Student: The target is a UPF0231 family protein from Vibrio: MDFEFTKNIFLGGYKATFPMEHLLMGRLLEDELAQDRTKIEQILAIAEQAKLQSIDELIWHGIELTVVFQDYEVQVTENAVYQEIETDLGEDLSLYDGESYASCGLEDFVELITKWREFIKQ

The starting nanobody, numbered sequentially like the target, is: EVQLVESGGGLVQPGGSLRLSCAASGFLVQYNWISWVRQAPGKGLEWIGRIYDDGSVDYNPSLKSLVTISRDNSKNTLYLQMNSLRAEDTATYYCARRTLRPPYTVYWGQGTTVTVSS

The two are predicted to dock like this:
Amino acid sequence: MDFEFTKNIFLGGYKATFPMEHLLMGRLLEDELAQDRTKIEQILAIAEQAKLQSIDELIWHGIELTVVFQDYEVQVTENAVYQEIETDLGEDLSLYDGESYASCGLEDFVELITKWREFIKQ
Amino acid sequence: EVQLVESGGGLVQPGGSLRLSCAASGFLVQYNWISWVRQAPGKGLEWIGRIYDDGSVDYNPSLKSLVTISRDNSKNTLYLQMNSLRAEDTATYYCARRTLRPPYTVYWGQGTTVTVSS
């Protein structure tokens, strides 16, 4: 999973740049986790639990994004997708293909969040 | 095996109240998003609301003042409290769990029937 971290000197924020299939990983880092150490440690704790409860869908619930851990994989999805799916009961789910979410392996996700945590320490 | 079993339906008079239960097995309600849905005779499905993993609830705005969704994690059970029932609330009531990863499988209960009649 290719990515690049940069610091925005003027705004004091941090940016995470990803290829198209992983853009939601960048939004998770920038907009949901940002510099919030409590949220970062919380999502890492859920990722560790997911190693032990791999069959269950373990969930980290953000403001605009949801992170689901299952089968040693991690999926990041916009909350709006789930609201569309629920209100369209019985509709064709092909509209919610791979472009509607980003995913990676659990180990890659832990590495990503850990690198973000170290990066924002400056 | 994933199962959802609704109960608590029956005959109730207009203006009455009723609490439905949804007993889950094969998964934990506290880790999942679960909806209540109803289907009146001859009508399509109508979404009532969804409880999230963190316990928060979204409601259908047209029903929000009439219903309350709750859960008891120790019993692995959800509840639908309905108040001020009307004839048009006559329906089969289902709880439904949709998985959050493709193919977004939906697990339905068999439903419990509520009849509002004098």
């Amino acid at each position: 999973m290719d990515f690049e971290f940069t610091k925005n000197i003027f705004l004091g924020g941090y940016k995470a740049t990803f290829p198209m299939e992983h853009l939601l990983m960048g939004r998770l880092l920038e907009d949901e986790l940002a510099q919030d150490r409590t949220k970062i440690e919380q999502i890492l704790a859920i990722a560790e639990q997911a190693k032990l409860q791999s069959i269950d869908e373990l969930i980290w619930h953000g403001i605009e994004l949801t992170v689901v851990f299952q089968d040693y994989e991690v999926q990041v999805t916009e909350n709006a997708v789930y609201q569309e799916i629920e209100t369209d009961l019985g509709e064709d789910l092909s509209l919610y293909d791979g472009e509607s979410y980003a995913s990676c392996g659990l180990e890659d996700f832990v590495e990503l969040i850990t690198k973000w945590r170290e990066f924002i320490k400056q | 095996e994933v199962q959802l079993v609704e109960s608590g339906g029956g005959l109730v008079q207009p203006g009455g109240s009723l609490r439905l239960s949804c007993a889950a097995s094969g998964f934990l309600v506290q880790y999942n998003w679960i909806s209540w849905v109803r289907q009146a005779p001859g009508k399509g499905l109508e979404w009532i609301g969804r409880i999230y993993d963190d316990g928060s609830v979204d409601y259908n705005p047209s029903l929000k003042s009439l219903v309350t969704i709750s859960r008891d994690n120790s019993k692995n059970t959800l509840y639908l409290q309905m108040n001020s029932l009307r004839a048009e609330d006559t329906a089969t009531y289902y709880c439904a769990r949709r998985t959050l990863r493709p193919p977004y499988t939906v697990y339905w209960g068999q439903g419990t029937t509520v009849t509002v009649s004098s």

Tutor: Every structure here, and every gain, loss or tie, is computed rather than measured.

Student: What does P102H do in the binder's CDR3?

Tutor: It is predicted to diminish binding sharply. Pro102 rests against the target's Tyr101, whereas the histidine variant cannot be placed reliably. Proline's rigid ring may help shape the loop.

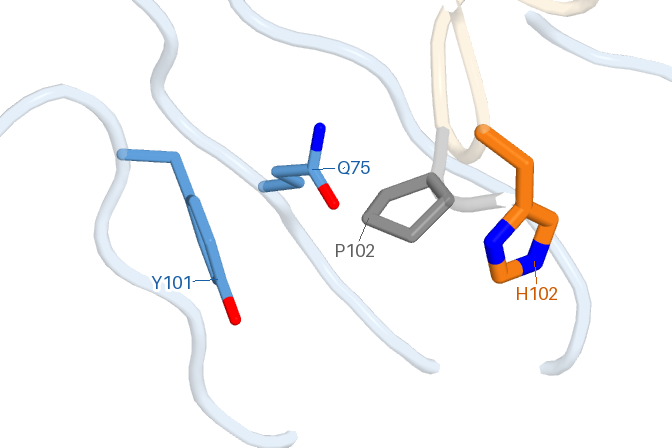
P102H is shown near target Gln75 and Tyr101, with the old side chain gray, the new one orange and target residues blue. Each close-up shows one of several predicted models, with close polar atoms joined by dashes; a bond that most other predictions lack is treated as absent in the text.

Student: What about S35K, in CDR1?

Tutor: It ranks about level, so the starting design stays. Ser35's hydrogen bond to target Glu86 becomes a salt bridge, apparently an even trade.

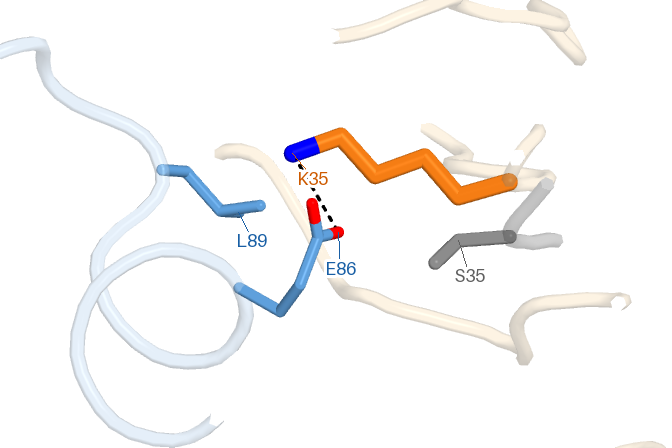
S35K is shown with target Glu86 and Leu89.

Student: And S35H together with V57T, in CDR2?

Tutor: The pair ranks higher and becomes the incumbent. His35 keeps the hydrogen bond to target Glu86 and also packs against it, while binder position 57 makes no lasting contact before or after. The added packing may help, but neither change is tested alone.

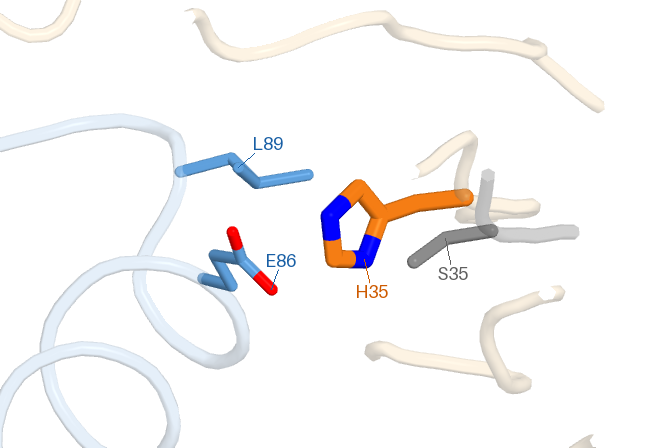
S35H is shown with target Glu86 and Leu89.

Student: How does P102H fare on this background?

Tutor: It again comes out far behind in the prediction. Proline's contact with target Tyr101 gives way to an uncertain binding arrangement, so the two retained changes do not rescue it.

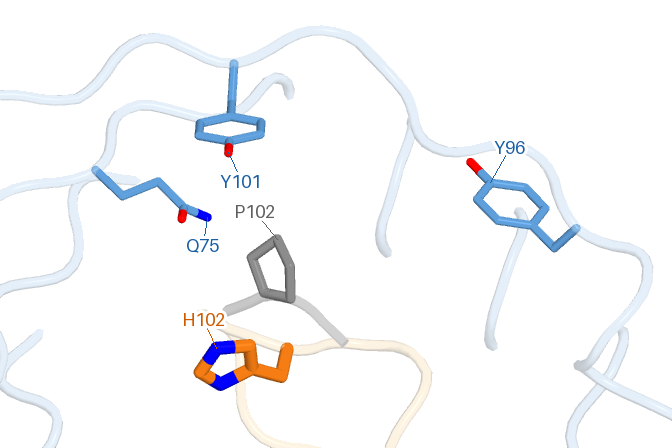
P102H is shown with target Gln75, Tyr96 and Tyr101.

Student: What happens with D54N, in CDR2?

Tutor: Predicted affinity rises, and the change is kept. Asp54 only grazes target His61, but Asn54 hydrogen-bonds to its backbone. An amide can donate a hydrogen bond where a carboxylate cannot, which may explain the gain. The binder's Tyr31 also gains contacts with target Ile46 and Ile59, though its Arg98 lets go of target Ile85.

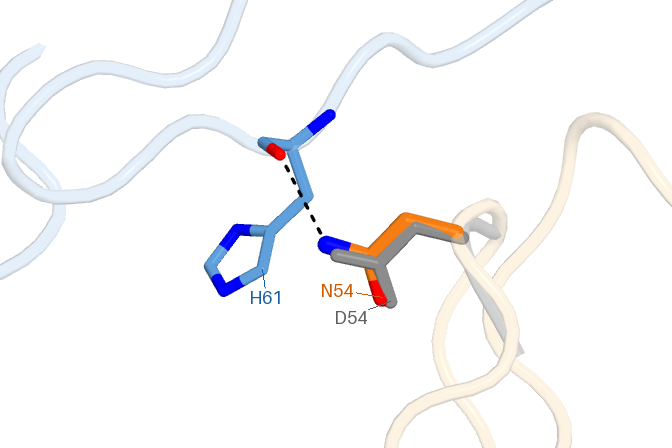
D54N is shown beside target His61, with the old binder laid onto the new pose.

Student: What about Y31F with N32D, both in CDR1?

Tutor: This variant ranks far lower, with no dependable pose. In the incumbent, Tyr31 lies against target Ile46, Gln49 and Leu58, and Asn32 hydrogen-bonds to the backbone of target Glu57. Losing the hydroxyl or bringing negative charge near that glutamate could each be responsible.

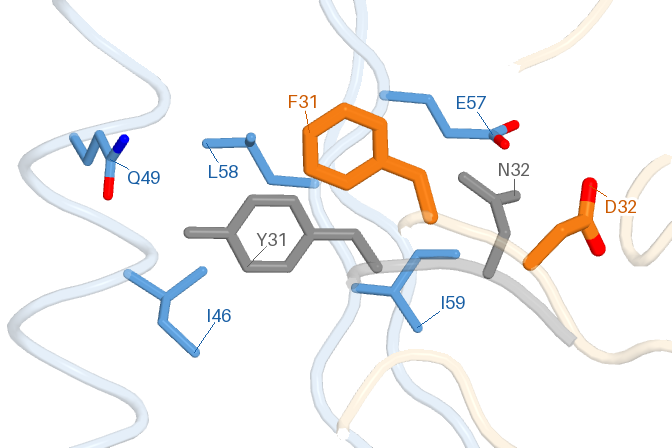
Y31F and N32D are shown with target Ile46, Gln49, Glu57, Leu58 and Ile59.

Student: And R97H, in CDR3?

Tutor: It is predicted to be deleterious. Arg97 forms a salt bridge with target Asp56, while histidine merely brushes target Glu57. Shorter and mostly uncharged, it probably cannot replace that pairing.

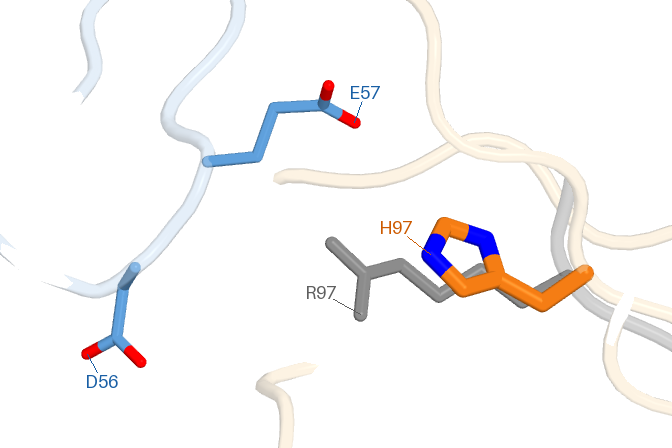
R97H is shown with target Asp56 and Glu57.

Student: What does Y104L do, further along that loop?

Tutor: Predicted affinity falls steeply. Tyr104 packs against target Leu93, Ser94 and Asp97, and hydrogen-bonds to the last. Leucine retains only the Leu93 contact, suggesting that this partly polar patch needs more than a small greasy group.

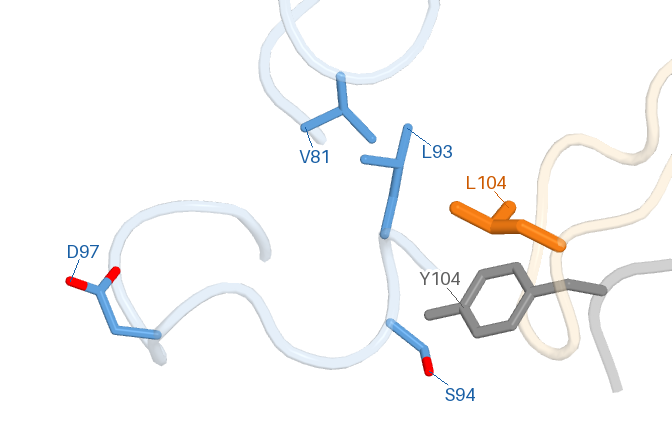
Y104L is shown with target Val81, Leu93, Ser94 and Asp97.

Student: How about R101W, also in CDR3?

Tutor: It comes out far behind in the prediction. The binder's Arg101 hydrogen-bonds to target Gln70 and Gln75 and forms a salt bridge with Glu73. Tryptophan still packs in this area, but those polar links vanish and the pose shifts. Bulk seems a poor substitute for them.

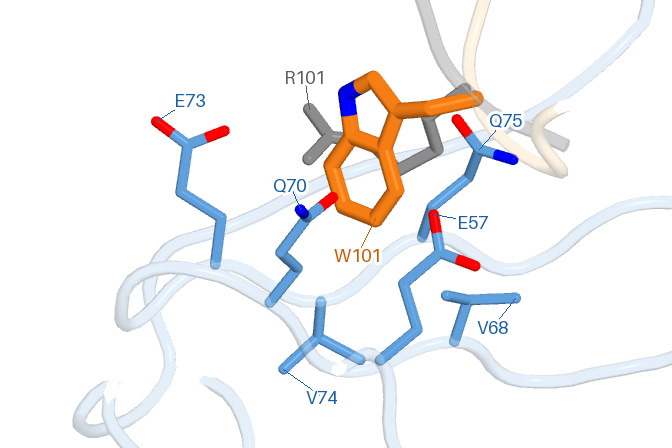
R101W is shown with target Glu57, Val68, Gln70, Glu73, Val74 and Gln75.

Student: And T99H combined with R101H?

Tutor: Together they are predicted to diminish binding greatly. Thr99's packing against target Glu57 dwindles, His101 only skims target Glu57, Gln70 and Gln75, and the binder moves. Losing arginine again is a plausible cause, though T99H may contribute.

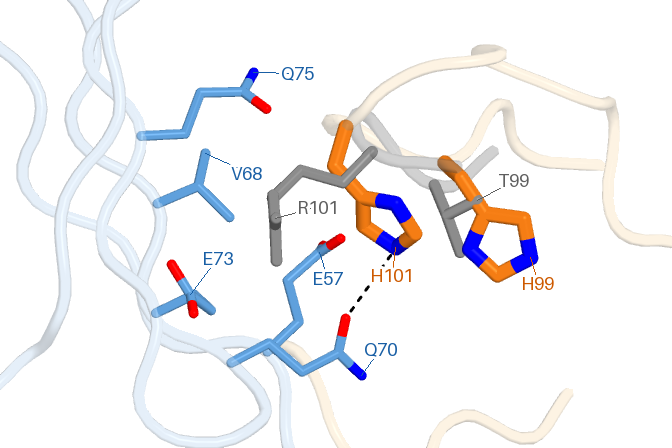
T99H and R101H are shown with target Glu57, Val68, Gln70, Glu73 and Gln75.

Student: What about Y52F in CDR2 with P102S in CDR3?

Tutor: The variant ranks much lower. Phe52 loses tyrosine's contact with target His61. Pro102 only grazes target Gln70 in the incumbent, whereas Ser102 meets target Tyr101 and bonds through its backbone to Gln75. Elsewhere, the binder's Tyr31 and Trp33 lose some contacts. A looser loop might be involved, but the two changes cannot be separated.

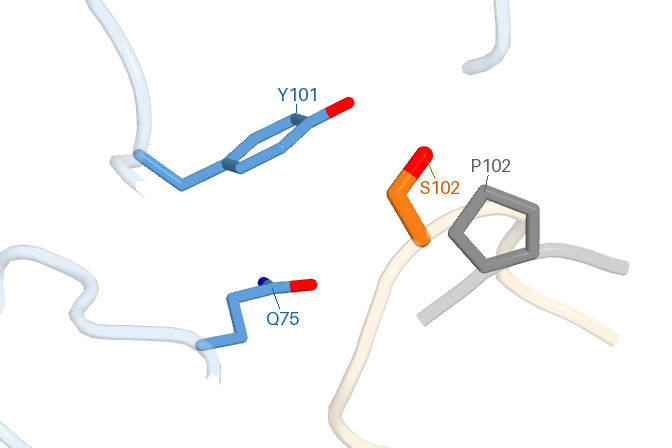
P102S is shown with target Gln75 and Tyr101.

Student: What does W33F do in CDR1?

Tutor: Predicted affinity falls. Trp33 spans target Ile59, His61, Thr66 and Tyr82, while phenylalanine reaches just the first two. The larger ring system probably covers this patch better.

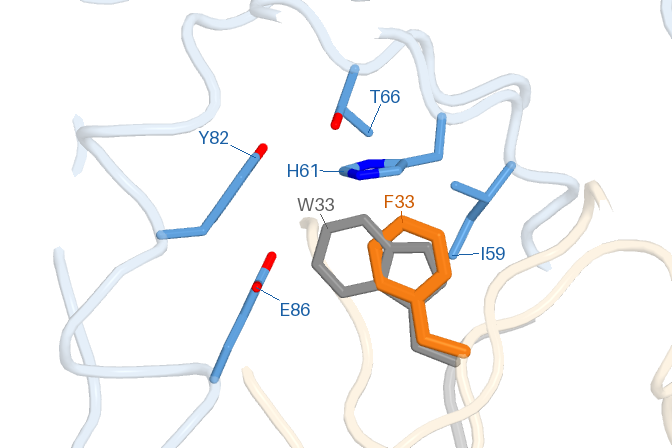
W33F is shown with target Ile59, His61, Thr66, Tyr82 and Glu86.

Student: And A96V, at the base of CDR3?

Tutor: It is predicted to be neutral and is not kept. Valine packs against target Leu89, which alanine scarcely reaches, but the added contact brings no evident advantage.

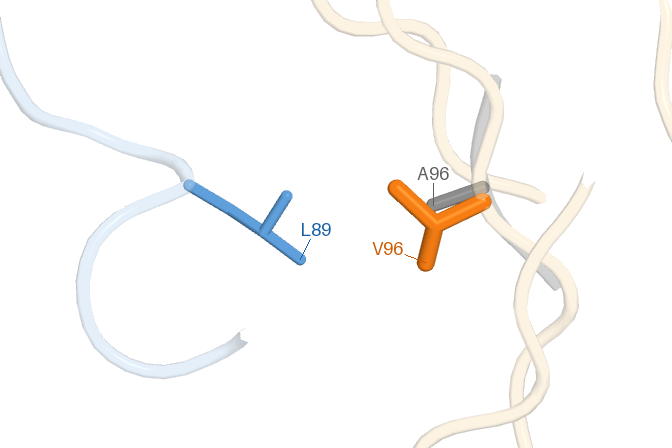
A96V is shown with target Leu89.

Student: How does N32Q fare in CDR1?

Tutor: It is predicted to boost binding, and this variant becomes the incumbent. Both amides hydrogen-bond to the backbone of target Glu57, so the contacts do not explain the gain. Glutamine's extra length might allow a more relaxed geometry.

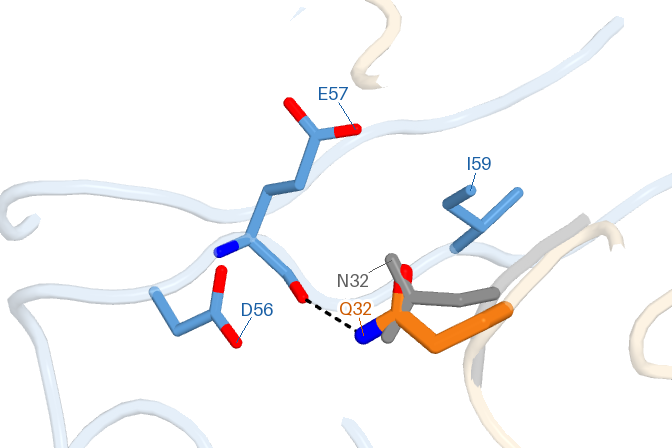
N32Q is shown with target Asp56, Glu57 and Ile59.

Student: What about Y52S, in CDR2?

Tutor: Predicted affinity is about unchanged, so Tyr52 stays. Serine still contacts target His61 and adds a hydrogen bond to it. Meanwhile, target Glu86 gains a salt bridge with binder Arg50 but also sits near the like charge of binder Asp58, effects that may offset each other.

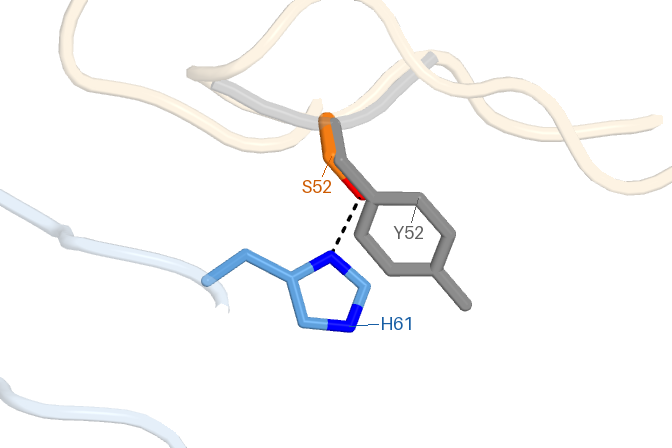
Y52S is shown with target His61.

Student: And Y52N?

Tutor: It ranks lower. Asparagine packs against target His61 as tyrosine does, so the contacts leave the drop unexplained. Smaller size alone is an unlikely cause, since serine is tolerated.

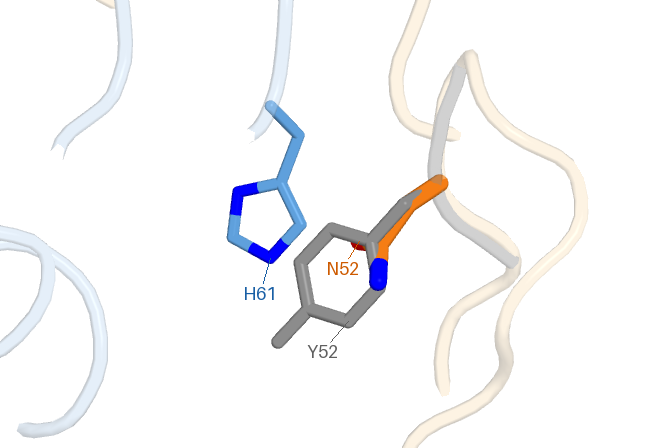
Y52N is shown with target His61.

Student: Which design is best overall?

Tutor: The one carrying N32Q, S35H, D54N and V57T, which ranks far above the start and has a confidently predicted interface: EVQLVESGGGLVQPGGSLRLSCAASGFLVQYQWIHWVRQAPGKGLEWIGRIYDNGSTDYNPSLKSLVTISRDNSKNTLYLQMNSLRAEDTATYYCARRTLRPPYTVYWGQGTTVTVSS

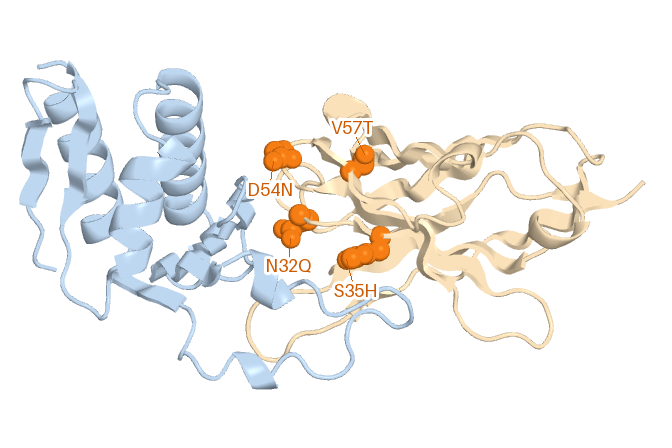
The final complex is shown with the target pale blue, the binder pale orange and side chains that differ from the start as orange spheres.

Student: What does this target want from a binder?

Tutor: In CDR3, the predictions favor long, positive side chains: Arg97 for target Asp56, and Arg101 for target Glu73, Gln70 and Gln75. They also favor large aromatics, with Trp33 across the target's Ile59, His61, Thr66 and Tyr82, and Tyr104 against its Leu93 and Ser94. The binder's Tyr31 and Leu100 add packing, although no variant isolates either.

Neutral amides are preferred where the binder meets target backbone, Gln32 at Glu57 and Asn54 at His61. His35, which ends up against target Leu89, is supported only in combination with V57T.

The predictions argue against histidine or tryptophan in place of Arg101, histidine in place of Arg97 or Pro102, smaller side chains at binder positions 33 and 104, and asparagine at 52. An extra contact alone, as with A96V, need not raise predicted affinity.